The target was an Asp23 family protein from Nocardioides, or possibly one domain of it, with a function related to the cell envelope. Its site combined a largely hydrophobic helix face with an exposed strand edge, bordered by arginines.

Target sequence: MALEPESEPLARALEIARRPDPAWPEIREAALRRIRSLVPPGEPVTVVTAAGSPDRDVAGSRTAVSTRVLAAALRRVLTVSPTHAPRAVDLVVEAGRLERVDLELVVAYGVAVEDLAPRVHVDVRAELVRLLGAGAVAPGAVTLTVVDVVPGDPTVT

The starting design was a 92-residue minibinder: MRRRWRFKFKDEDGNTVFTIEDDEDDDPLAVITVKEGKERIHYIVDKEDVERQKRLFKKVMDEVAGGKRFSRERLFEVWFEFLRWLYFPPPP

Structure prediction before any mutation:
Amino acid sequence: MALEPESEPLARALEIARRPDPAWPEIREAALRRIRSLVPPGEPVTVVTAAGSPDRDVAGSRTAVSTRVLAAALRRVLTVSPTHAPRAVDLVVEAGRLERVDLELVVAYGVAVEDLAPRVHVDVRAELVRLLGAGAVAPGAVTLTVVDVVPGDPTVT
Amino acid sequence: MRRRWRFKFKDEDGNTVFTIEDDEDDDPLAVITVKEGKERIHYIVDKEDVERQKRLFKKVMDEVAGGKRFSRERLFEVWFEFLRWLYFPPPP
Repeated sequence: MALEPESEPLARALEIARRPDPAWPEIREAALRRIRSLVPPGEPVTVVTAAGSPDRDVAGSRTAVSTRVLAAALRRVLTVSPTHAPRAVDLVVEAGRLERVDLELVVAYGVAVEDLAPRVHVDVRAELVRLLGAGAVAPGAVTLTVVDVVPGDPTVT
Repeated sequence: MRRRWRFKFKDEDGNTVFTIEDDEDDDPLAVITVKEGKERIHYIVDKEDVERQKRLFKKVMDEVAGGKRFSRERLFEVWFEFLRWLYFPPPP
């Protein structure tokens, strides 16, 4: 009595009214493809204790930091003074651990590189330890290279 | 002074499966907490980078869609999928 097993026109109309916008899946995929082509992904790096074990909070939660965060943080550390500016920040990660950090600097003319380089190296290591923990950065993991010297403020290029 | 940025994403049952929060005012970093199974993982994100990528995302959506026809829920779904890929992509 309340059954309508062959009401195809009504059933079709209800089906059409409830279906998702047919363009959305294609637009979704086009948007993701486009934006992913413009921005490289990061890679998660585990926060560790001094002993190198994953650092867990009181609730047992782990923490991870993307290489995108690390790179941005290092660029900020490297841009705090008009004596130098970052040219490149390259992070090498293996199995969720930071293996190597390769930094390239541009330095202002007249700056004593032998005084600057150790100070920048200390600041970079301190920031990495702050973000990732004391056991995260092996001795010798951070390499700093001066690749250019410029007559003005390198932060304006 | 403390300004905390908090944003929560919930599943259909109301469980929090994603949050963004800021530990300190003017701190360039914030925390995305994701529940993976029974474990919670805190992903550290750069606030300025997130805002930059959000602006890029909106520009791309306007470009690709040609006009606006999508709910906030659909836009947020794509935005969150992009953020996940960007900061904590699945292993290869």

All structures and binding outcomes described here were computed rather than measured.

The first candidate changed valine 78 to leucine in the binder's second helix, where valine lay against target Trp24, Arg28 and Leu32. With leucine in place, the binder was predicted to match the parent sequence, which was kept. Leucine reached the same residues, suggesting room for either aliphatic side chain.

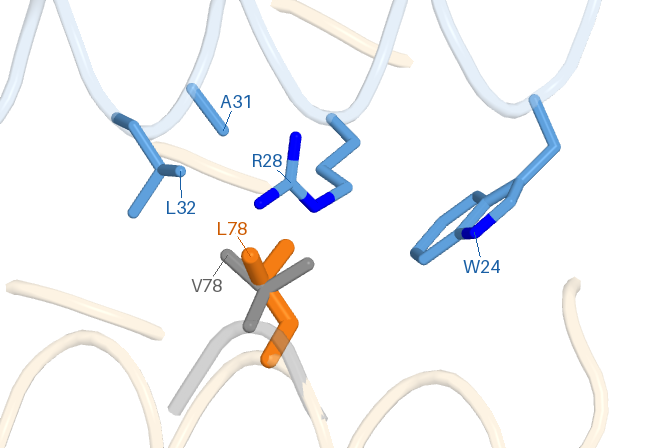
Valine 78 to leucine near target Trp24, Arg28 and Leu32, with the old side chain gray, the new one orange and target residues blue. The close-ups each come from a single predicted structure, whose polar contacts are dashed; the text counts only contacts that most of the models share.

Candidate 2 combined aspartate 25 to asparagine, tyrosine 43 to isoleucine, valine 64 to alanine and phenylalanine 88 to proline. Binder Tyr43 had touched target Ala64, and binder Val64 target Ala30 and Ala31; the two loop residues had no steady partners. The variant looked like a better binder in the prediction and became the parent sequence. Binder Ile43 and Pro88 both met target Pro44, Pro88 also reached target Gly42, and binder Ile44 gained a hydrogen bond to target Ser66. The new alanine only grazed the target helix, and Asn25 made no steady contact. A snugger fit beside the strand may have helped, but no single substitution could be credited.

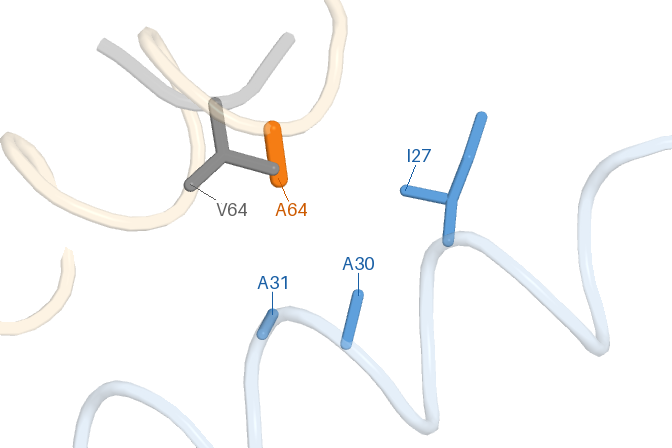
Valine 64 to alanine beside target Ile27, Ala30 and Ala31.

Candidate 3 changed proline 28 to arginine, at a binder loop position without steady target contact. This counted as an upgrade to predicted binding and was carried forward. The arginine sat near target Arg76, a like-charge pairing that did not explain the gain. Binder Glu39 recovered a salt bridge with target Arg62, so the benefit may have been indirect.

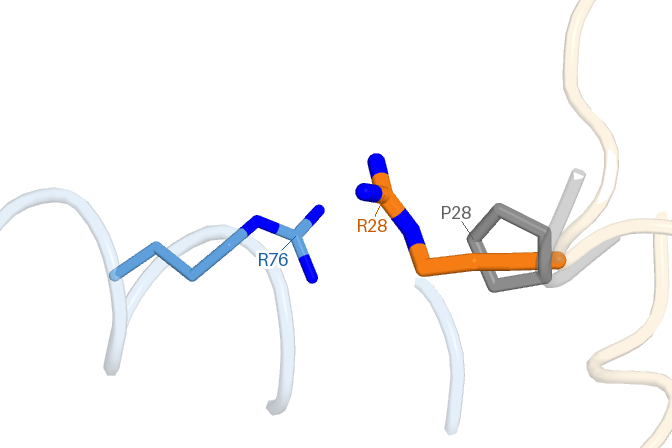
Proline 28 to arginine near target Arg76.

Candidate 4 made the substitutions arginine 28 to threonine, histidine 42 to lysine, methionine 61 to phenylalanine and tryptophan 85 to valine. Binder Arg28 had neighbored target Arg76, His42 had paired with the target strand, Met61 had touched target Trp24 and Ala31, and Trp85 had covered target Arg36, Pro40 and Pro41. Predicted binding went down. Binder Lys42 added a salt bridge to target Asp57, Phe61 traded target Ala31 for Ile27, and Thr28 hardly reached the target. Binder Val85 lost target Arg36 and Pro40, so removing the broad indole ring was a plausible cause, though not an isolated one.

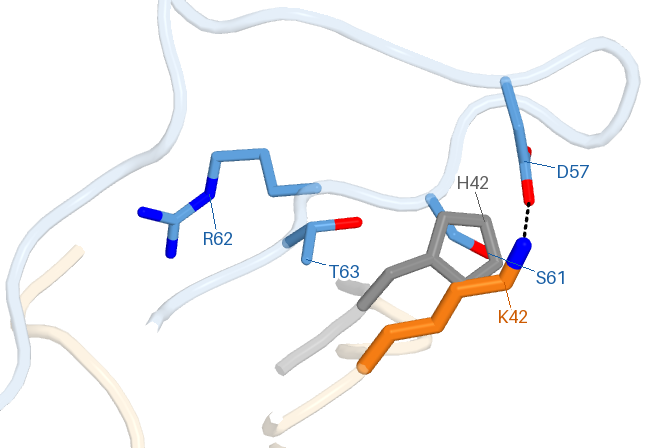
Histidine 42 to lysine among target Asp57, Ser61, Arg62 and Thr63.

Candidate 5 changed arginine 28 to tyrosine, replacing the positive charge beside target Arg76. The computed result was a setback. Tyrosine found no steady partner, and binder Phe82 and Tyr87 lost contact with target Val39 and Ser66, respectively. Relieving an apparent repulsion was evidently not enough, and the local contacts left the preference for arginine unexplained.

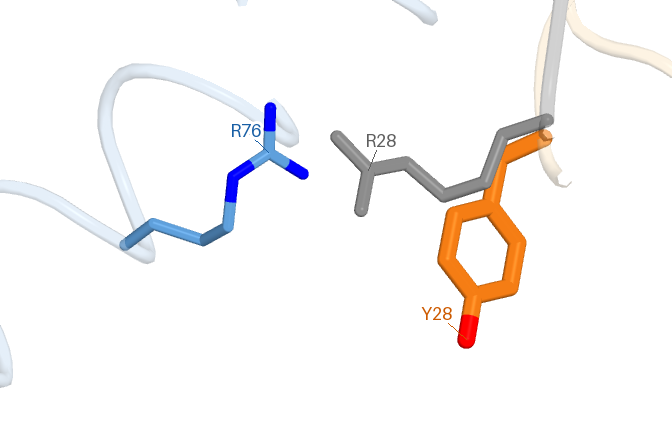
Arginine 28 to tyrosine near target Arg76.

Candidate 6 combined isoleucine 43 to histidine, valine 45 to serine, valine 78 to arginine and tyrosine 87 to methionine. On the target, Ile43 had touched Pro44, Val45 had brushed Ser66 and Val69, Val78 had met Trp24, Arg28 and Leu32, and Tyr87 had rested against Ser66. With these in place, the binder was predicted to underperform the parent sequence by a wide margin. No reliable bound arrangement emerged. Forcing a positive charge into a hydrophobic patch beside target Arg28 was one likely problem, although the other substitutions could have contributed.

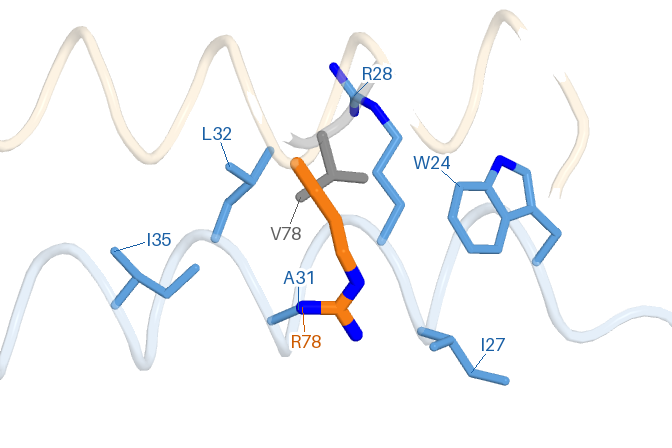
Valine 78 to arginine, overlaid on the earlier pose near target Trp24, Arg28, Leu32 and Ile35.

Candidate 7 tried valine 78 to leucine on the updated parent sequence, where valine still touched target Trp24, Arg28 and Leu32. The variant looked like neither a better nor a worse binder in the model, and was not kept. The pose shifted, but leucine held the same partners, again suggesting tolerance for a slightly larger hydrophobic group.

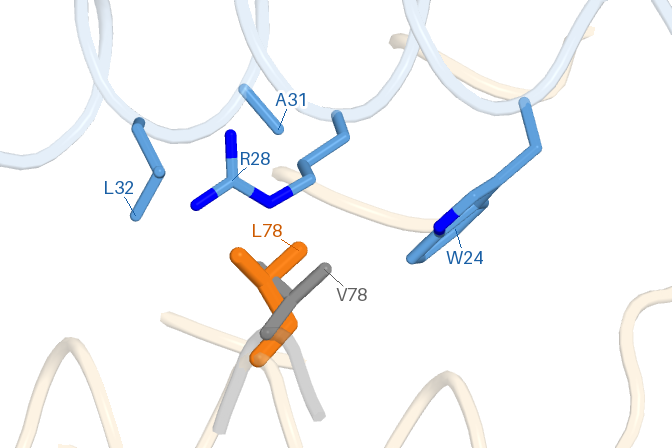
Valine 78 to leucine against target Trp24, Arg28, Ala31 and Leu32.

Candidate 8 introduced aspartate 46 to lysine, alanine 65 to leucine, phenylalanine 70 to arginine and tyrosine 87 to phenylalanine. Binder Asp46 had grazed target Ser66 and Val69, and Ala65 target Ile27; Phe70 had lain against target Trp24 and Ile27, and Tyr87 against target Ser66. The set was neutral for predicted binding and was left behind. Binder Arg70 kept target Trp24 and formed a salt bridge with target Asp21, while Leu65 made only light contact. Binder Lys46 approached the like-charged target Arg68, and Phe87 had no steady partner. Gains and losses may have cancelled.

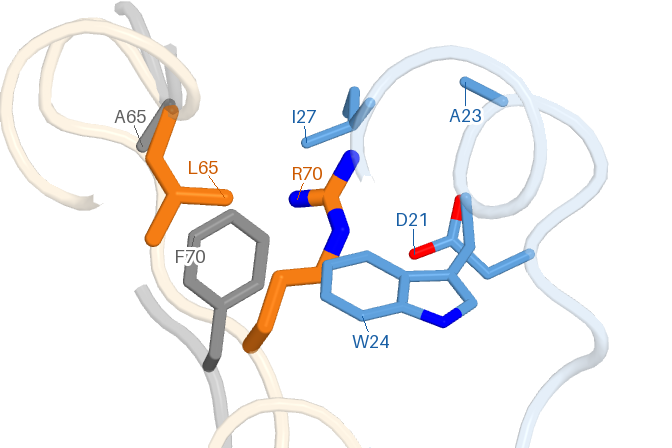
Phenylalanine 70 to arginine and alanine 65 to leucine near target Asp21, Trp24 and Ile27.

Candidate 9 changed isoleucine 41 to valine, at a binder strand position that leaned against target Arg62. Predicted binding stayed put, and isoleucine was retained. The shorter valine scarcely reached the arginine, implying that this side-chain contact contributed little.

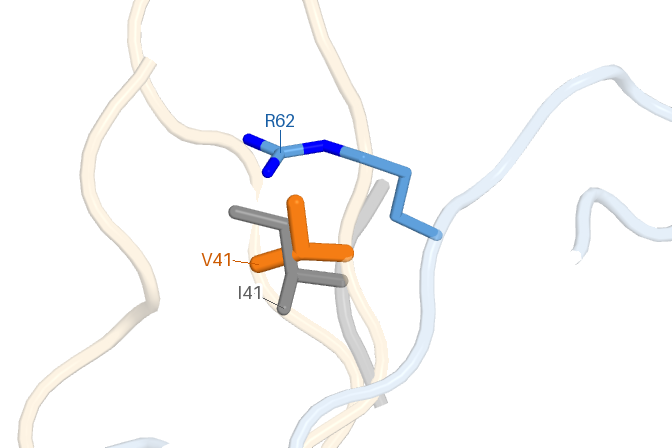
Isoleucine 41 to valine beside target Arg62.

Candidate 10 changed leucine 56 to glutamine in the binder's first helix, where leucine touched target Leu38. The prediction was a setback. Glutamine lay against target Ile35 instead, and several binder contacts along the strand disappeared. A polar amide was probably a poor replacement on this greasy surface, since shielding it from water has a cost unless it finds hydrogen-bond partners.

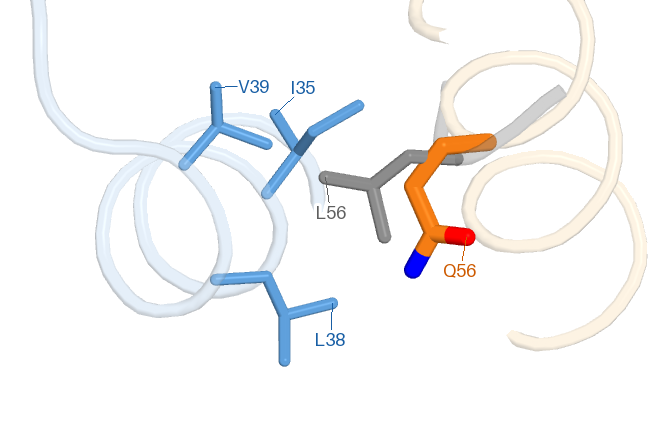
Leucine 56 to glutamine near target Ile35, Leu38 and Val39.

Candidate 11 combined isoleucine 43 to valine, glutamine 53 to aspartate, lysine 68 to proline and arginine 74 to glutamate. On the target, Ile43 had touched Pro44, Gln53 had brushed Val39, Lys68 had formed a salt bridge with Asp21, and Arg74 had lain against Trp24. With these in place, the binder was predicted to underperform the parent sequence. The pose shifted, binder Val43 lost target Pro44, and binder Asp53 gained a salt bridge to target Arg68. Binder Pro68 offered target Asp21 no partner, while binder Glu74 brought a negative charge near it. That reversal of the local electrostatics may have outweighed the new bridge.

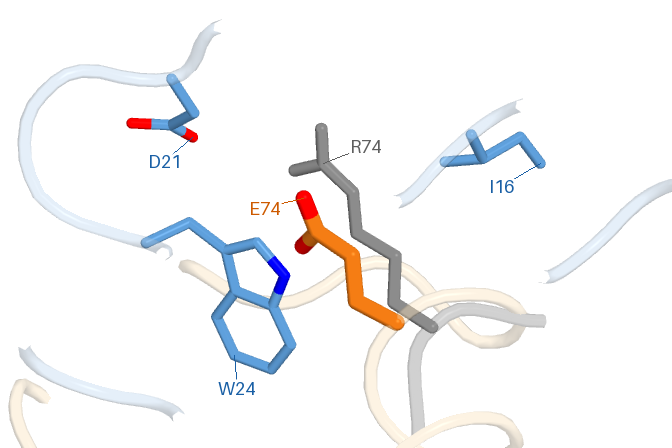
Arginine 74 to glutamate near target Ile16, Asp21 and Trp24.

Candidate 12 made the substitutions arginine 28 to aspartate, isoleucine 43 to tyrosine, methionine 61 to phenylalanine and proline 88 to phenylalanine. On the target, these binder residues had respectively neighbored Arg76, Pro44, Trp24 with Ala31, and Gly42 with Pro44. The variant looked like a worse binder in the model. The pose shifted, and binder Asp28 formed a salt bridge with target Arg76, while Phe61 again traded target Ala31 for Ile27. The restored aromatics at 43 and 88 largely gave up target Pro44, and binder Ile44 lost its hydrogen bonds to target Ser66. A looser fit there may have hurt, though the causes could not be separated.

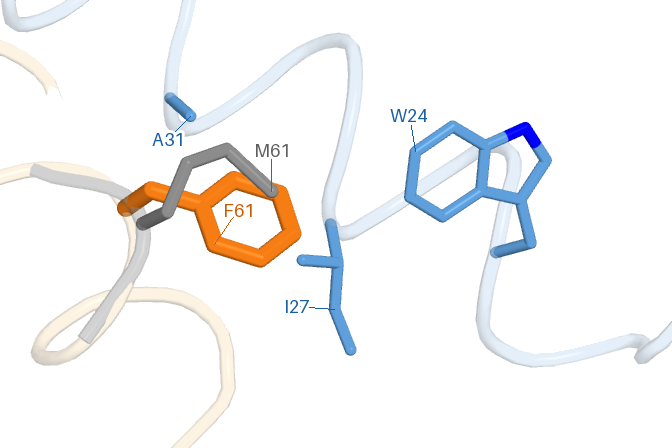
Methionine 61 to phenylalanine near target Trp24, Ile27 and Ala31.

Candidate 13 combined arginine 40 to glycine, isoleucine 41 to phenylalanine, aspartate 46 to alanine and proline 92 to leucine. Binder Arg40 had shared a backbone hydrogen bond with target Arg62, which Ile41 touched and Pro92 grazed; Asp46 had brushed target Ser66 and Val69. This counted as a downgrade to predicted binding. Binder Gly40 bonded to target Ser61 instead, the other new residues made only faint contacts, and binder Glu39 lost its salt bridges to target Arg56 and Arg62. Flexible glycine beside a bulky ring may have unsettled this end of the strand.

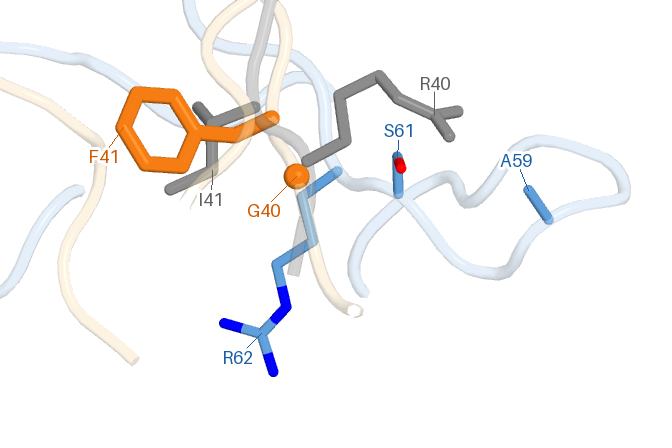
Arginine 40 to glycine and isoleucine 41 to phenylalanine near target Ala59, Ser61 and Arg62.

Candidate 14 changed phenylalanine 57 to tyrosine, at a binder helix position in light contact with target Ile35. Predicted binding stayed put, so the parent sequence remained. Tyrosine made fuller contact with Ile35, but its hydroxyl apparently added nothing useful.

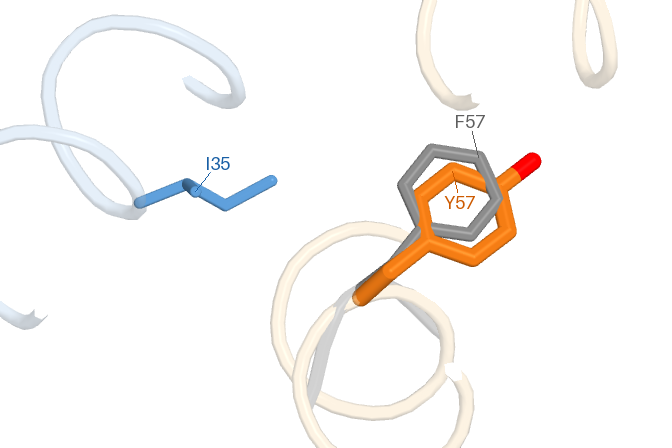
Phenylalanine 57 to tyrosine beside target Ile35.

Candidate 15 changed isoleucine 44 to leucine. This binder strand residue had touched target Thr63 and Val65 and hydrogen-bonded through its backbone to target Ala64 and Ser66. The computed result was a neutral change, which was not adopted. In a shifted pose, leucine kept only the Ala64 bond and the Val65 contact, which seemed to suffice.

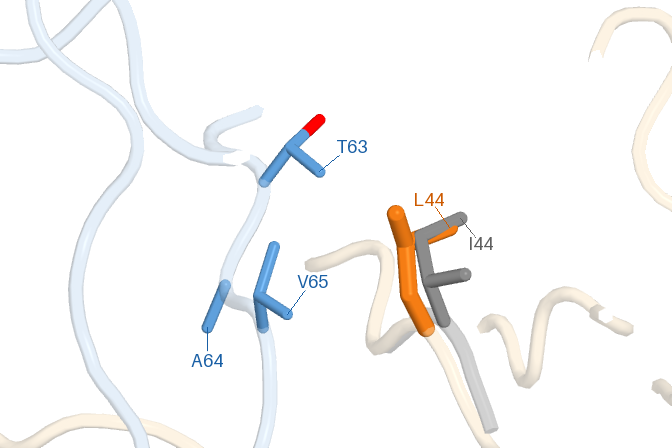
Isoleucine 44 to leucine along target Thr63, Ala64 and Val65.

Candidate 16 changed arginine 74 to lysine, where the binder's second helix met target Trp24. With lysine in place, the binder was predicted to match the parent sequence, which was kept. The pose shifted, but lysine still lay against the ring, suggesting that either long, positive side chain suited the position.

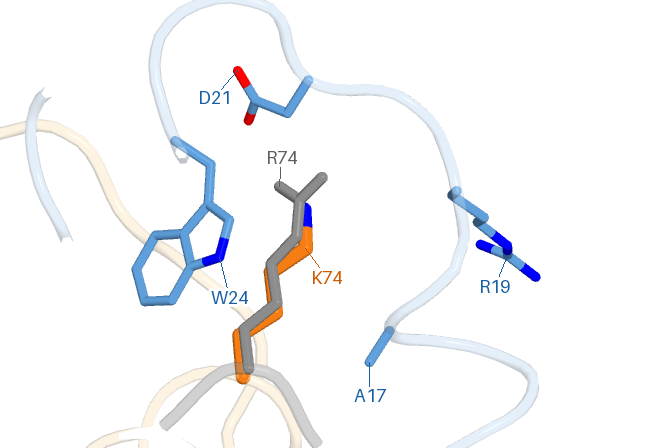
Arginine 74 to lysine near target Ala17, Arg19, Asp21 and Trp24.

The best design overall was candidate 3, which was predicted to bind better than the start, with a confidently modelled interface. It carried aspartate 25 to asparagine, proline 28 to arginine, tyrosine 43 to isoleucine, valine 64 to alanine and phenylalanine 88 to proline.

Final sequence: MRRRWRFKFKDEDGNTVFTIEDDENDDRLAVITVKEGKERIHIIVDKEDVERQKRLFKKVMDEAAGGKRFSRERLFEVWFEFLRWLYPPPPP

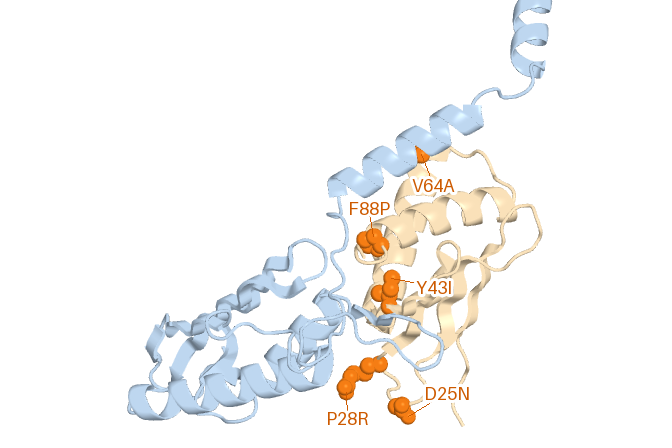
The final complex, with the target pale blue, the binder pale orange and side chains that differ from the start shown as orange spheres.

Taken together, the predictions favored a binder that paired with the target strand and covered the hydrophobic helix. Binder positions 40 to 44 supplied the backbone pairing, tolerating valine at 41 or leucine at 44. Binder Leu56, Val60, Met61, Phe70, Val78 and Phe82 covered the face running from target Trp24 to Val39, with leucine also accepted at 78 and tyrosine at 57. The favored design used broad Trp85 over target Pro40 and Pro41, and nonaromatic Ile43 and Pro88 against target Pro44, although these positions were only varied alongside others.

At the rim, the predictions favored binder acids at 39, 49 and 81 facing target arginines, positive side chains at 68 and 74 near target Asp21 and Trp24, and, for unclear reasons, arginine at binder position 28. They disfavored glutamine at 56 and tyrosine at 28. Combined substitutions also cautioned, less firmly, against arginine at 78, glycine at 40, a small residue at 85 and an acid at 74. An added salt bridge was no guarantee of better predicted binding.